# A minibinder against a PD-(D/E)XK nuclease superfamily protein

The target is a PD-(D/E)XK nuclease superfamily protein from Alphaproteobacteria, possibly a single domain of it.

Target sequence: MPELIEILKPEVEATIERLHSKKFRPDPIAGEHFSKIVSVMSSAYKRHGYILEKAILERLKQNPDFVVWEDQKFQVPSTADHIVDSAIQNPEDVFGSETSYREGHRKLQVDAILYKPKTKQIFAYEIKRGSGLHDAGKRRSILRDLLCLQTLLKSYGEGKGFDILGARAHIIFYYGQCSIKKPFSLTKDELDEHFGYPIVDEIEEVNDYFRSRLFSILSG

Starting binder: DDDDEEEKFLKAINKILDELQKLFLSFFGGDSEEIREKIKKFFKEAKKQLRKQVKENGYGPKKLKKFFKKVIKALIKFMKDQQDD

Co-folded model of the target and the binder:
Amino acid sequence: MPELIEILKPEVEATIERLHSKKFRPDPIAGEHFSKIVSVMSSAYKRHGYILEKAILERLKQNPDFVVWEDQKFQVPSTADHIVDSAIQNPEDVFGSETSYREGHRKLQVDAILYKPKTKQIFAYEIKRGSGLHDAGKRRSILRDLLCLQTLLKSYGEGKGFDILGARAHIIFYYGQCSIKKPFSLTKDELDEHFGYPIVDEIEEVNDYFRSRLFSILSG
Amino acid sequence: DDDDEEEKFLKAINKILDELQKLFLSFFGGDSEEIREKIKKFFKEAKKQLRKQVKENGYGPKKLKKFFKKVIKALIKFMKDQQDD
């Protein structure tokens, strides 16, 4: 089994190369050098979010007891949206609410889906790098999608041929501040216990590598 | 009216420094409140020095370019020193 860092290094290096060669429009007041640093750091924040998503997904795949995938075209039928419309003010009301997964009029990108055969539990995750500085409209949209996922996930997993005794949708705010409340949200320090499998040290090694490489192009 | 243009300029640059502070905190602050406070103090001092630079030397592009080069060099040195500690 290769170490997670060895799996992720090519993606980190490709990302660093794009950041280093990035074209930008200089701010006429701040000048070219300062504008370059701000532009690189802003782009790095976004691109690191993708690295983090991939690192979590790949680390989970390293556990032979886990079945892990992603779904960029997860279907949301209107029946799920209607159930969630009445629950948005009281989000925990969706627990125990289930609806049939089927082709819908809109789609979600689900960053990671985990099935644990030993416990027959299925999980779905949205992954955010850090504090969600989202306005209220964006936060409601994120919550709506998460709750729709919660209502569909058991049926979705059964459609894949899995025996499902429980389903939970979560959002991970990896670096800390949660704009979505428990029990839906998870942070970095909760992940090893949540998964029952050590992931955080390995992911932080990737993040340390990215940070070191980013610092080298800022300094050089 | 020159004071008004000066304050508009300082507000615009302070917003850029605030954004940069947030980005540096997000990458380099980690879980250490000590490191996070040192980053915050660095940018607070940078804003103070910017105001002094503008008051004493104006805000022409060449002078500000030199000032911002110094700020970035100091920030990189500051961050390197934190890694060595």

All structures and binding outcomes here are computational predictions, not laboratory measurements.

## 1. Binder position 27

For p.Phe27Trp, the predicted consequence for complex formation is a large loss. Phe27, in the binder's first helix, nestles among target Met41, Ala44, Tyr45, His48, Arg129, Phe210 and Leu214. With tryptophan, the binder cannot be placed reliably, which suggests that the larger indole does not fit. The starting design remains the current lead.

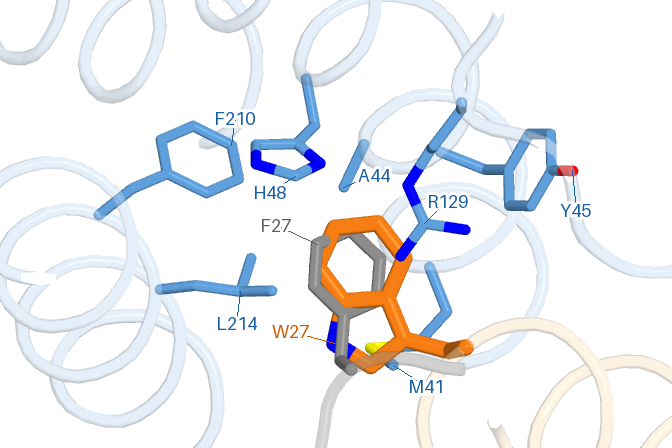
p.Phe27Trp amid target Met41, Tyr45, His48 and Leu214, with the old side chain gray, the new one orange and target residues blue. Throughout, dashed lines are the polar contacts of just the one model drawn; the text goes by what most predictions agree on, which may be fewer bonds.

## 2. Binder position 26

Predicted binding after p.Ser26Ala remains comparable. Either residue rests against target Tyr45 and hydrogen-bonds to target Arg129 through the backbone, so the serine hydroxyl appears dispensable. The change is not kept.

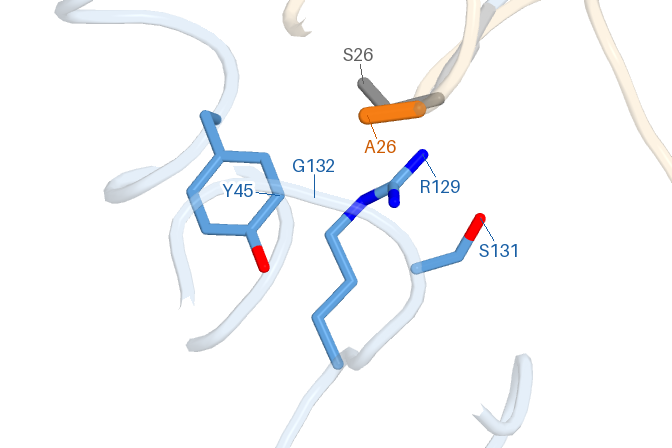
p.Ser26Ala beside target Tyr45 and Arg129.

## 3. Binder position 65

With p.Lys65Gln, the modelled complex seems more tightly bound. Lys65, in the third helix, has no lasting contact with the target. Glutamine hydrogen-bonds to the backbone of target Pro28 and lies against Gly31, while binder Phe28 gains target Leu218. A shorter, neutral amide plausibly suits the exposed backbone of this target loop. The candidate becomes the current lead.

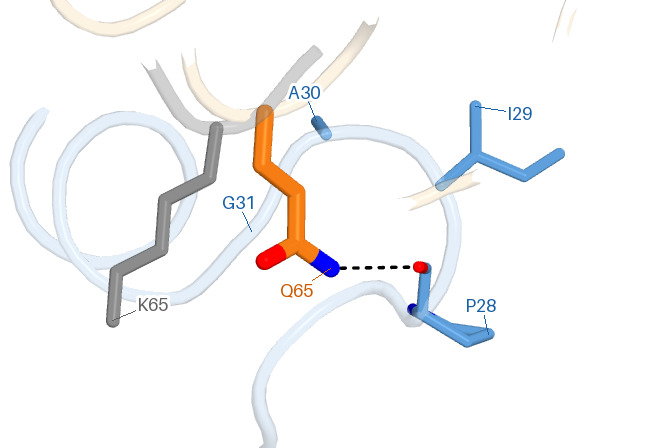
p.Lys65Gln at the target loop from Pro28 to Gly31.

## 4. Binder positions 17 and 20

The predicted effect of p.Leu17Phe + p.Leu20Tyr, judged against the current lead, is a reduction in binding. Phe17 keeps the leucine's contact with target Phe34, while Tyr20 trades Phe34 for Ile37 and Met41 and retains Val38. The rings may crowd this nonpolar face, but neither can be blamed alone. Both are discarded.

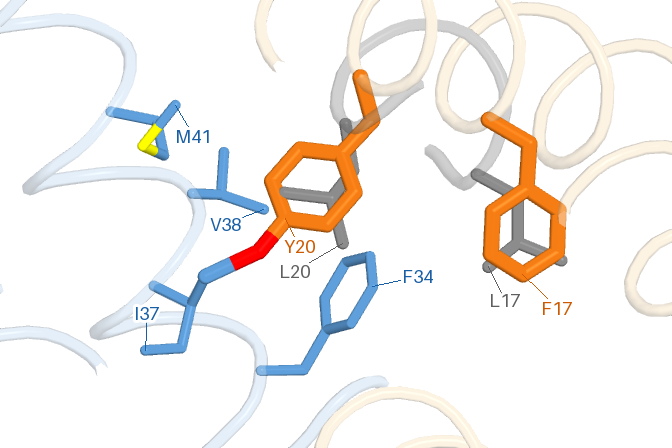
p.Leu17Phe + p.Leu20Tyr facing target Phe34, Ile37, Val38 and Met41.

## 5. Binder positions 20 and 64

p.Leu20Ile + p.Leu64Ala gives a worse predicted binder. Ile20 still meets target Phe34 and Val38, and Ala64 settles against target Ile29, which Leu64 only grazes. However, binder Leu17 loses target Phe34 and binder Phe27 loses target Arg129. Altered branching or lost bulk may shift the helices, and the current lead stands.

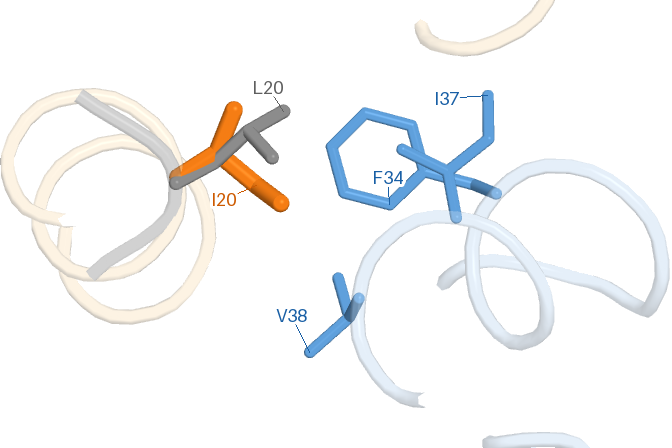
p.Leu20Ile against target Phe34, Ile37 and Val38.

## 6. Binder position 24

p.Phe24Tyr leaves the binder weaker in the prediction. Either ring touches target Met41, but with tyrosine, binder Phe27 loses Met41 and binder Ile76 loses target Phe215 and Leu218. The added hydroxyl is probably hard to accommodate in such nonpolar surroundings. Phenylalanine stays.

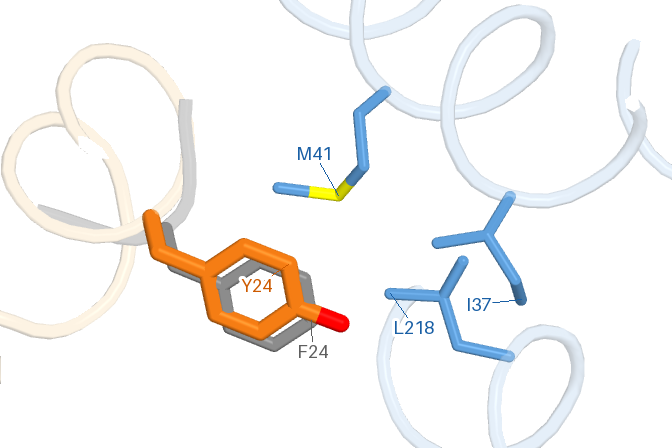
p.Phe24Tyr near target Ile37, Met41 and Leu218.

## 7. Binder positions 9 and 19

For p.Phe9Met + p.Glu19Arg, the computed consequence for complex formation is a gain. In the first helix, Met9 preserves the contact with target Ile29. Where Glu19 has no persistent partner, arginine lies along target Val38 and hydrogen-bonds to Ser42. Binder Ile16 also gains target Ile29 and Ala30, although binder Phe27 and Phe28 lose target Arg129 and Leu218, respectively. The credit cannot be divided, and both changes enter the current lead.

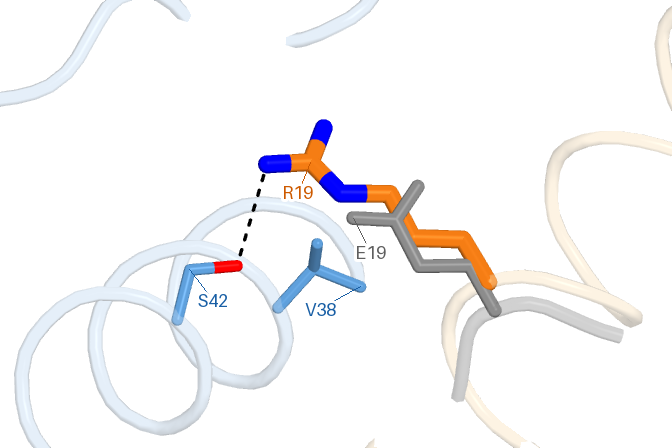
p.Glu19Arg alongside target Val38 and Ser42.

## 8. Binder positions 13 and 16

Predicted binding after p.Ile13Val + p.Ile16Phe improves. The smaller Val13 all but withdraws from target Ile29, while Phe16 adds target Asp27 to the isoleucine's partners, Ile29, Ala30 and Phe34. Binder Phe28 also picks up target Met41 and Leu218. Valine may make room for a ring that covers the loop more fully. Both changes are carried forward.

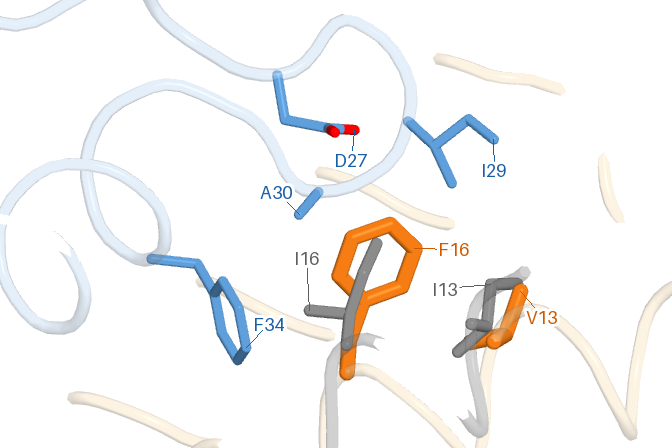
p.Ile13Val + p.Ile16Phe at target Asp27, Ile29, Ala30 and Phe34.

## 9. Binder positions 20 and 69

With p.Leu20Phe + p.Lys69Tyr, the modelled complex seems more loosely bound. Phe20 spreads beyond target Phe34 to Ile37, Val38 and Met41, and Tyr69 leans on target His33, which lysine only brushes. Yet binder Phe16, Leu23 and Phe24 lose target Ile29, Val38 and Met41, respectively, while forming few replacements. The ring at 20 may displace its neighbours, though it is not tested alone. Neither change is kept.

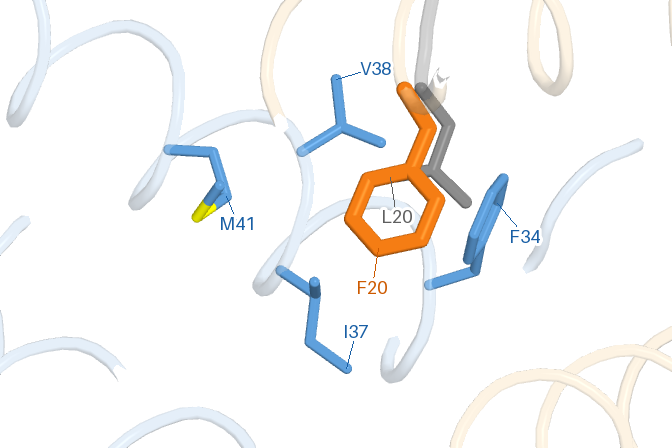
p.Leu20Phe against target Phe34, Ile37, Val38 and Met41.

## 10. Binder position 27

The effect of p.Phe27Ile on predicted binding is neutral. Isoleucine keeps target Met41, Ala44, Tyr45 and Leu214 but falls short of His48 and Phe210. A backbone hydrogen bond to target Arg211 and a bond from binder Ser26 to target Arg129 may compensate. The pocket evidently does not demand an aromatic ring, but the current lead retains Phe27.

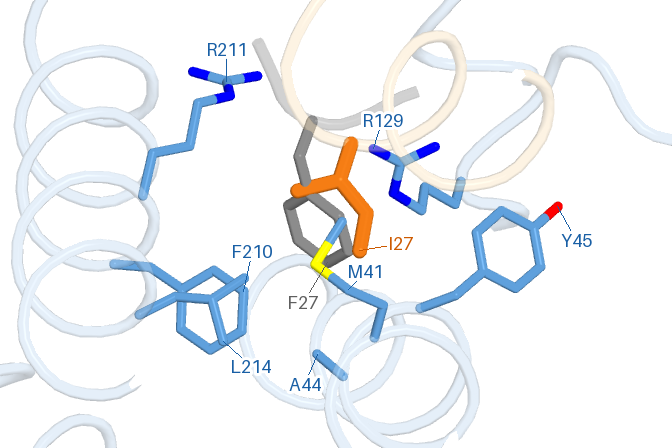
p.Phe27Ile among target Met41, Ala44, Tyr45, Arg211 and Leu214.

## 11. Binder positions 27 and 72

p.Phe27Ala + p.Ile72Leu gives a much worse predicted binder. Ala27 gives up the phenylalanine's packing and merely skims target Met41 and Arg129. Leu72, in the third helix, keeps the isoleucine's contacts with target His33, Phe34 and Ile37. The emptied pocket is thus the likelier cause, although the changes are not separated. The candidate is set aside.

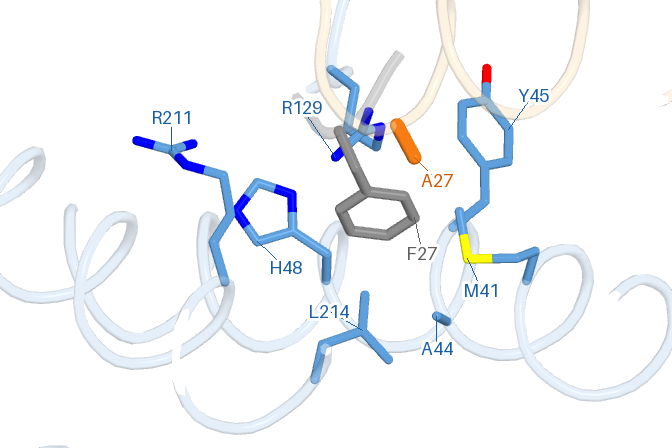
p.Phe27Ala facing target Met41, Tyr45, His48 and Arg129.

## 12. Binder positions 27 and 65

p.Phe27Ile + p.Gln65Leu leaves the binder far weaker in the prediction. Ile27 makes the same contacts as in candidate 10, where it is neutral on the same background, so the evidence points to Leu65. Leucine cannot supply the glutamine's hydrogen bond to the target Pro28 backbone, and it only glances off the loop from Ile29 to Gly31. The current lead is unchanged.

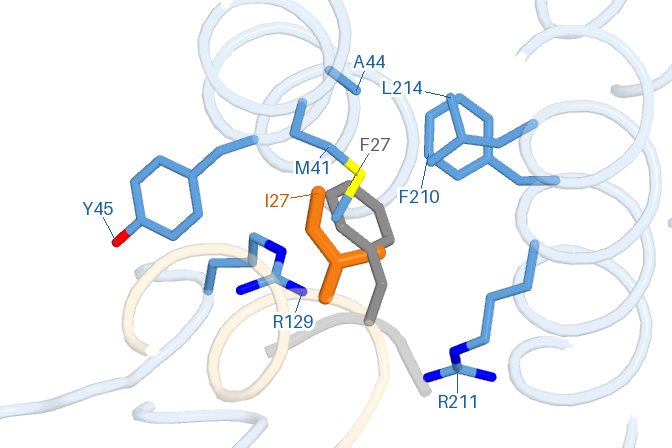
p.Phe27Ile within reach of target Met41, Tyr45, Arg211 and Leu214.

## 13. Binder position 23

For p.Leu23Met, the predicted consequence for complex formation is a large loss. Methionine keeps target Val38 and Met41 and adds Ser42. Binder Arg19 loses its hydrogen bond to that serine, and binder Ser26 leaves target Tyr45 while gaining a bond to Arg129. These modest shifts do not readily explain so steep a decline. Leucine stays.

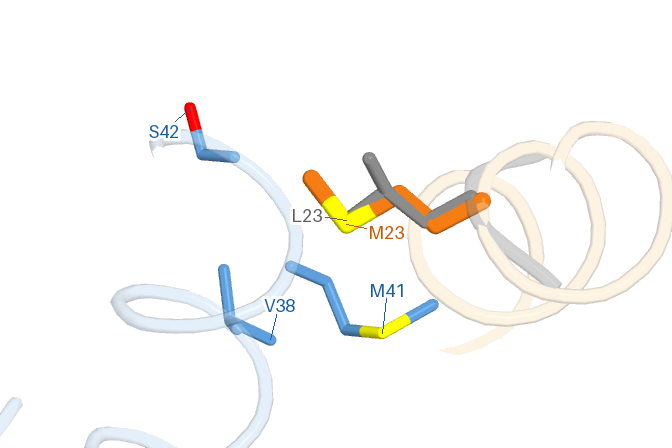
p.Leu23Met beside target Val38, Met41 and Ser42.

## 14. Binder positions 16 and 61

Computed binding after p.Phe16Tyr + p.Pro61Ser improves. Tyr16 retains the ring's contacts with target Asp27, Ile29, Ala30 and Phe34 and adds a hydrogen bond to Asp27. Position 61, in the third helix, remains at the fringe of target Pro28 and Ile29. A hydroxyl with a ready acceptor is the visible explanation, though replacing proline may also matter. The candidate becomes the current lead.

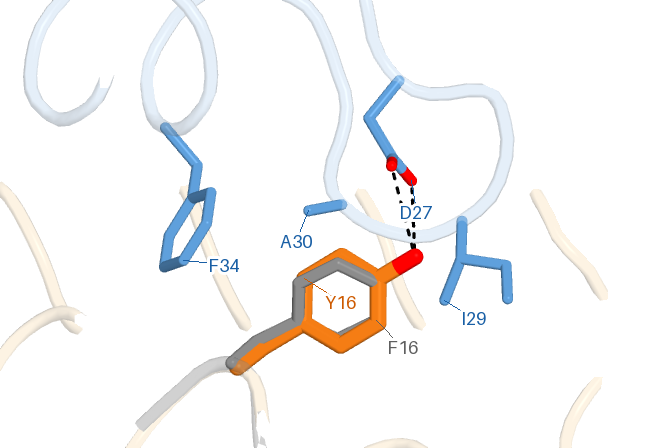
p.Phe16Tyr with target Asp27, Ile29, Ala30 and Phe34.

## 15. Binder position 69

With p.Lys69Arg, the modelled complex seems just as tightly bound. Both side chains are long and positive, and both only brush target His33, so the exchange apparently offers nothing new. It is not adopted.

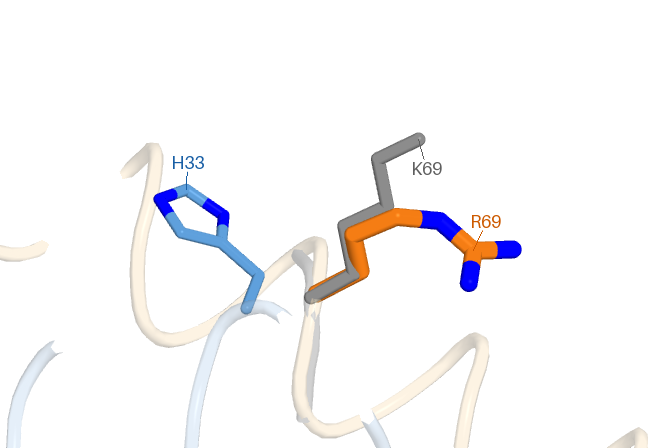
p.Lys69Arg near target His33.

## 16. Binder position 30

The predicted effect of p.Gly30Pro on binding is neutral. In the loop after the first helix, proline reaches target Tyr175, whereas glycine has no regular partner. Binder Phe24 gains target Phe215 and Leu218, but binder Phe27 loses target His48 and binder Arg19 loses its bond to target Ser42. Gains and losses appear to cancel, and Gly30 stays.

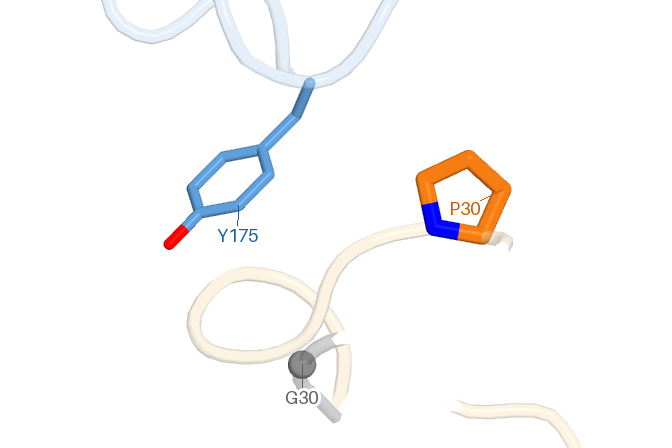
p.Gly30Pro beside target Tyr175, with the old binder superimposed on the new pose.

## 17. Binder positions 27 and 83

p.Phe27Ile + p.Gln83Leu gives a worse predicted binder. Ile27 loses target His48, Arg129 and Phe210, this time without the bond to Arg211. Leu83, late in the third helix, touches target Phe215 just as glutamine does. Binder Asp31 also approaches the like charge of target Asp189. Since the current lead has changed since isoleucine was tested alone, either change could be responsible. Both are dropped.

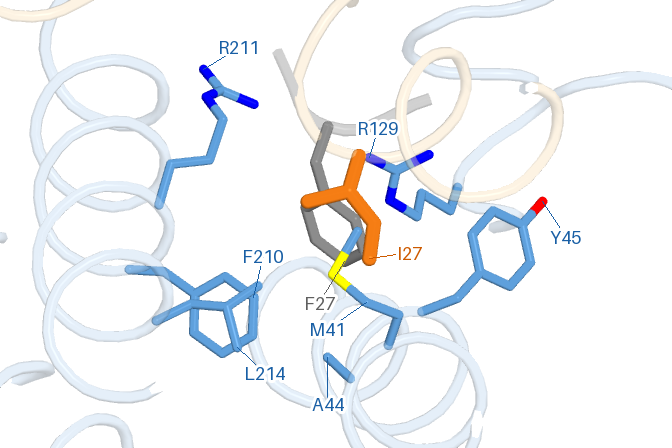
p.Phe27Ile surrounded by target Met41, Ala44, Tyr45 and Leu214.

## 18. Binder positions 19 and 80

p.Arg19Gly + p.Lys80Glu leaves an equally good binder in the prediction. Glycine forfeits the arginine's contacts with target Val38 and Ser42, while Glu80 lies against target Phe215 as lysine does. Either Arg19 contributes less than its contacts imply, or the charge reversal at 80 offsets its removal. The current lead is retained.

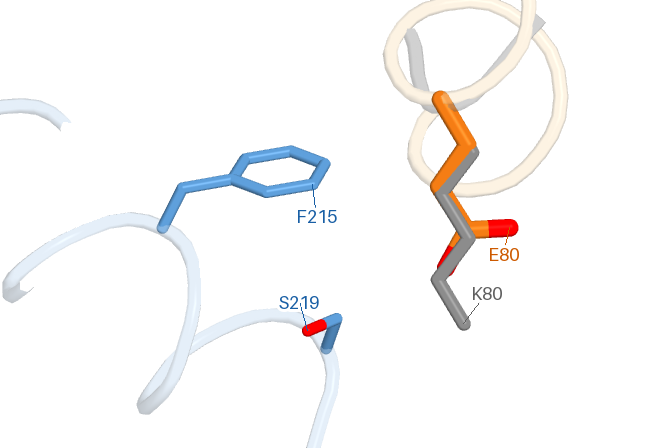
p.Lys80Glu near target Phe215 and Ser219.

## The resulting design

The best design is candidate 14, which differs from the start by p.Phe9Met + p.Ile13Val + p.Ile16Tyr + p.Glu19Arg + p.Pro61Ser + p.Lys65Gln. It is predicted to bind far better than the starting binder, and its interface is modelled with confidence.

Final sequence: DDDDEEEKMLKAVNKYLDRLQKLFLSFFGGDSEEIREKIKKFFKEAKKQLRKQVKENGYGSKKLQKFFKKVIKALIKFMKDQQDD

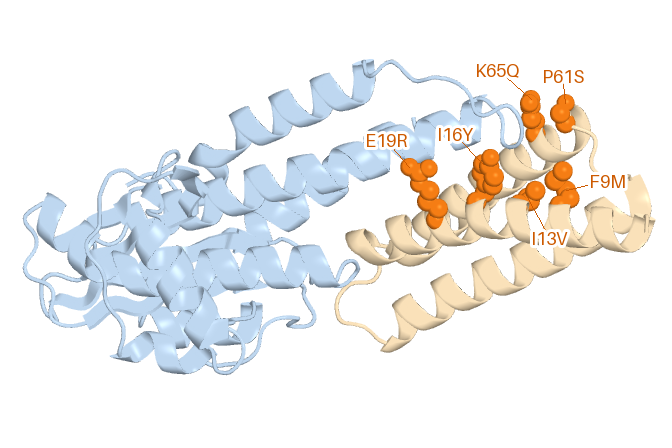
The whole final complex, with the target pale blue, the binder pale orange and side chains that differ from the start as orange spheres.

## What the predictions favor

The predictions favor a nonpolar face built from the binder's first and third helices. Position 27 needs a substantial hydrophobic side chain for the pocket around target Met41, Tyr45 and Leu214. Phenylalanine serves, and isoleucine matches it when tested alone. Around it, the design keeps Leu20, Leu23 and Phe24 against the target helix running from Phe34 to Met41. Binder Phe68 and Ile72 cover target Phe34, and binder Phe28 and Ile76 cover target Phe215 and Leu218. Binder Asp31 forms a salt bridge with target Lys188. These last five positions are not probed individually.

At the target loop from Asp27 to Gly31, the predictions favor side chains that both pack and donate a hydrogen bond: glutamine at binder position 65 and, with less direct evidence, tyrosine at 16. Positions 19, 26, 30, 69 and 80 tolerate the neutral exchanges described above.

The changes to avoid are tryptophan and probably alanine at 27, methionine at 23, tyrosine at 24 and leucine at 65. Every replacement of Leu20 also lowers predicted binding, though always alongside another change. On this surface, extra contacts seem worthwhile only when the surrounding packing largely survives.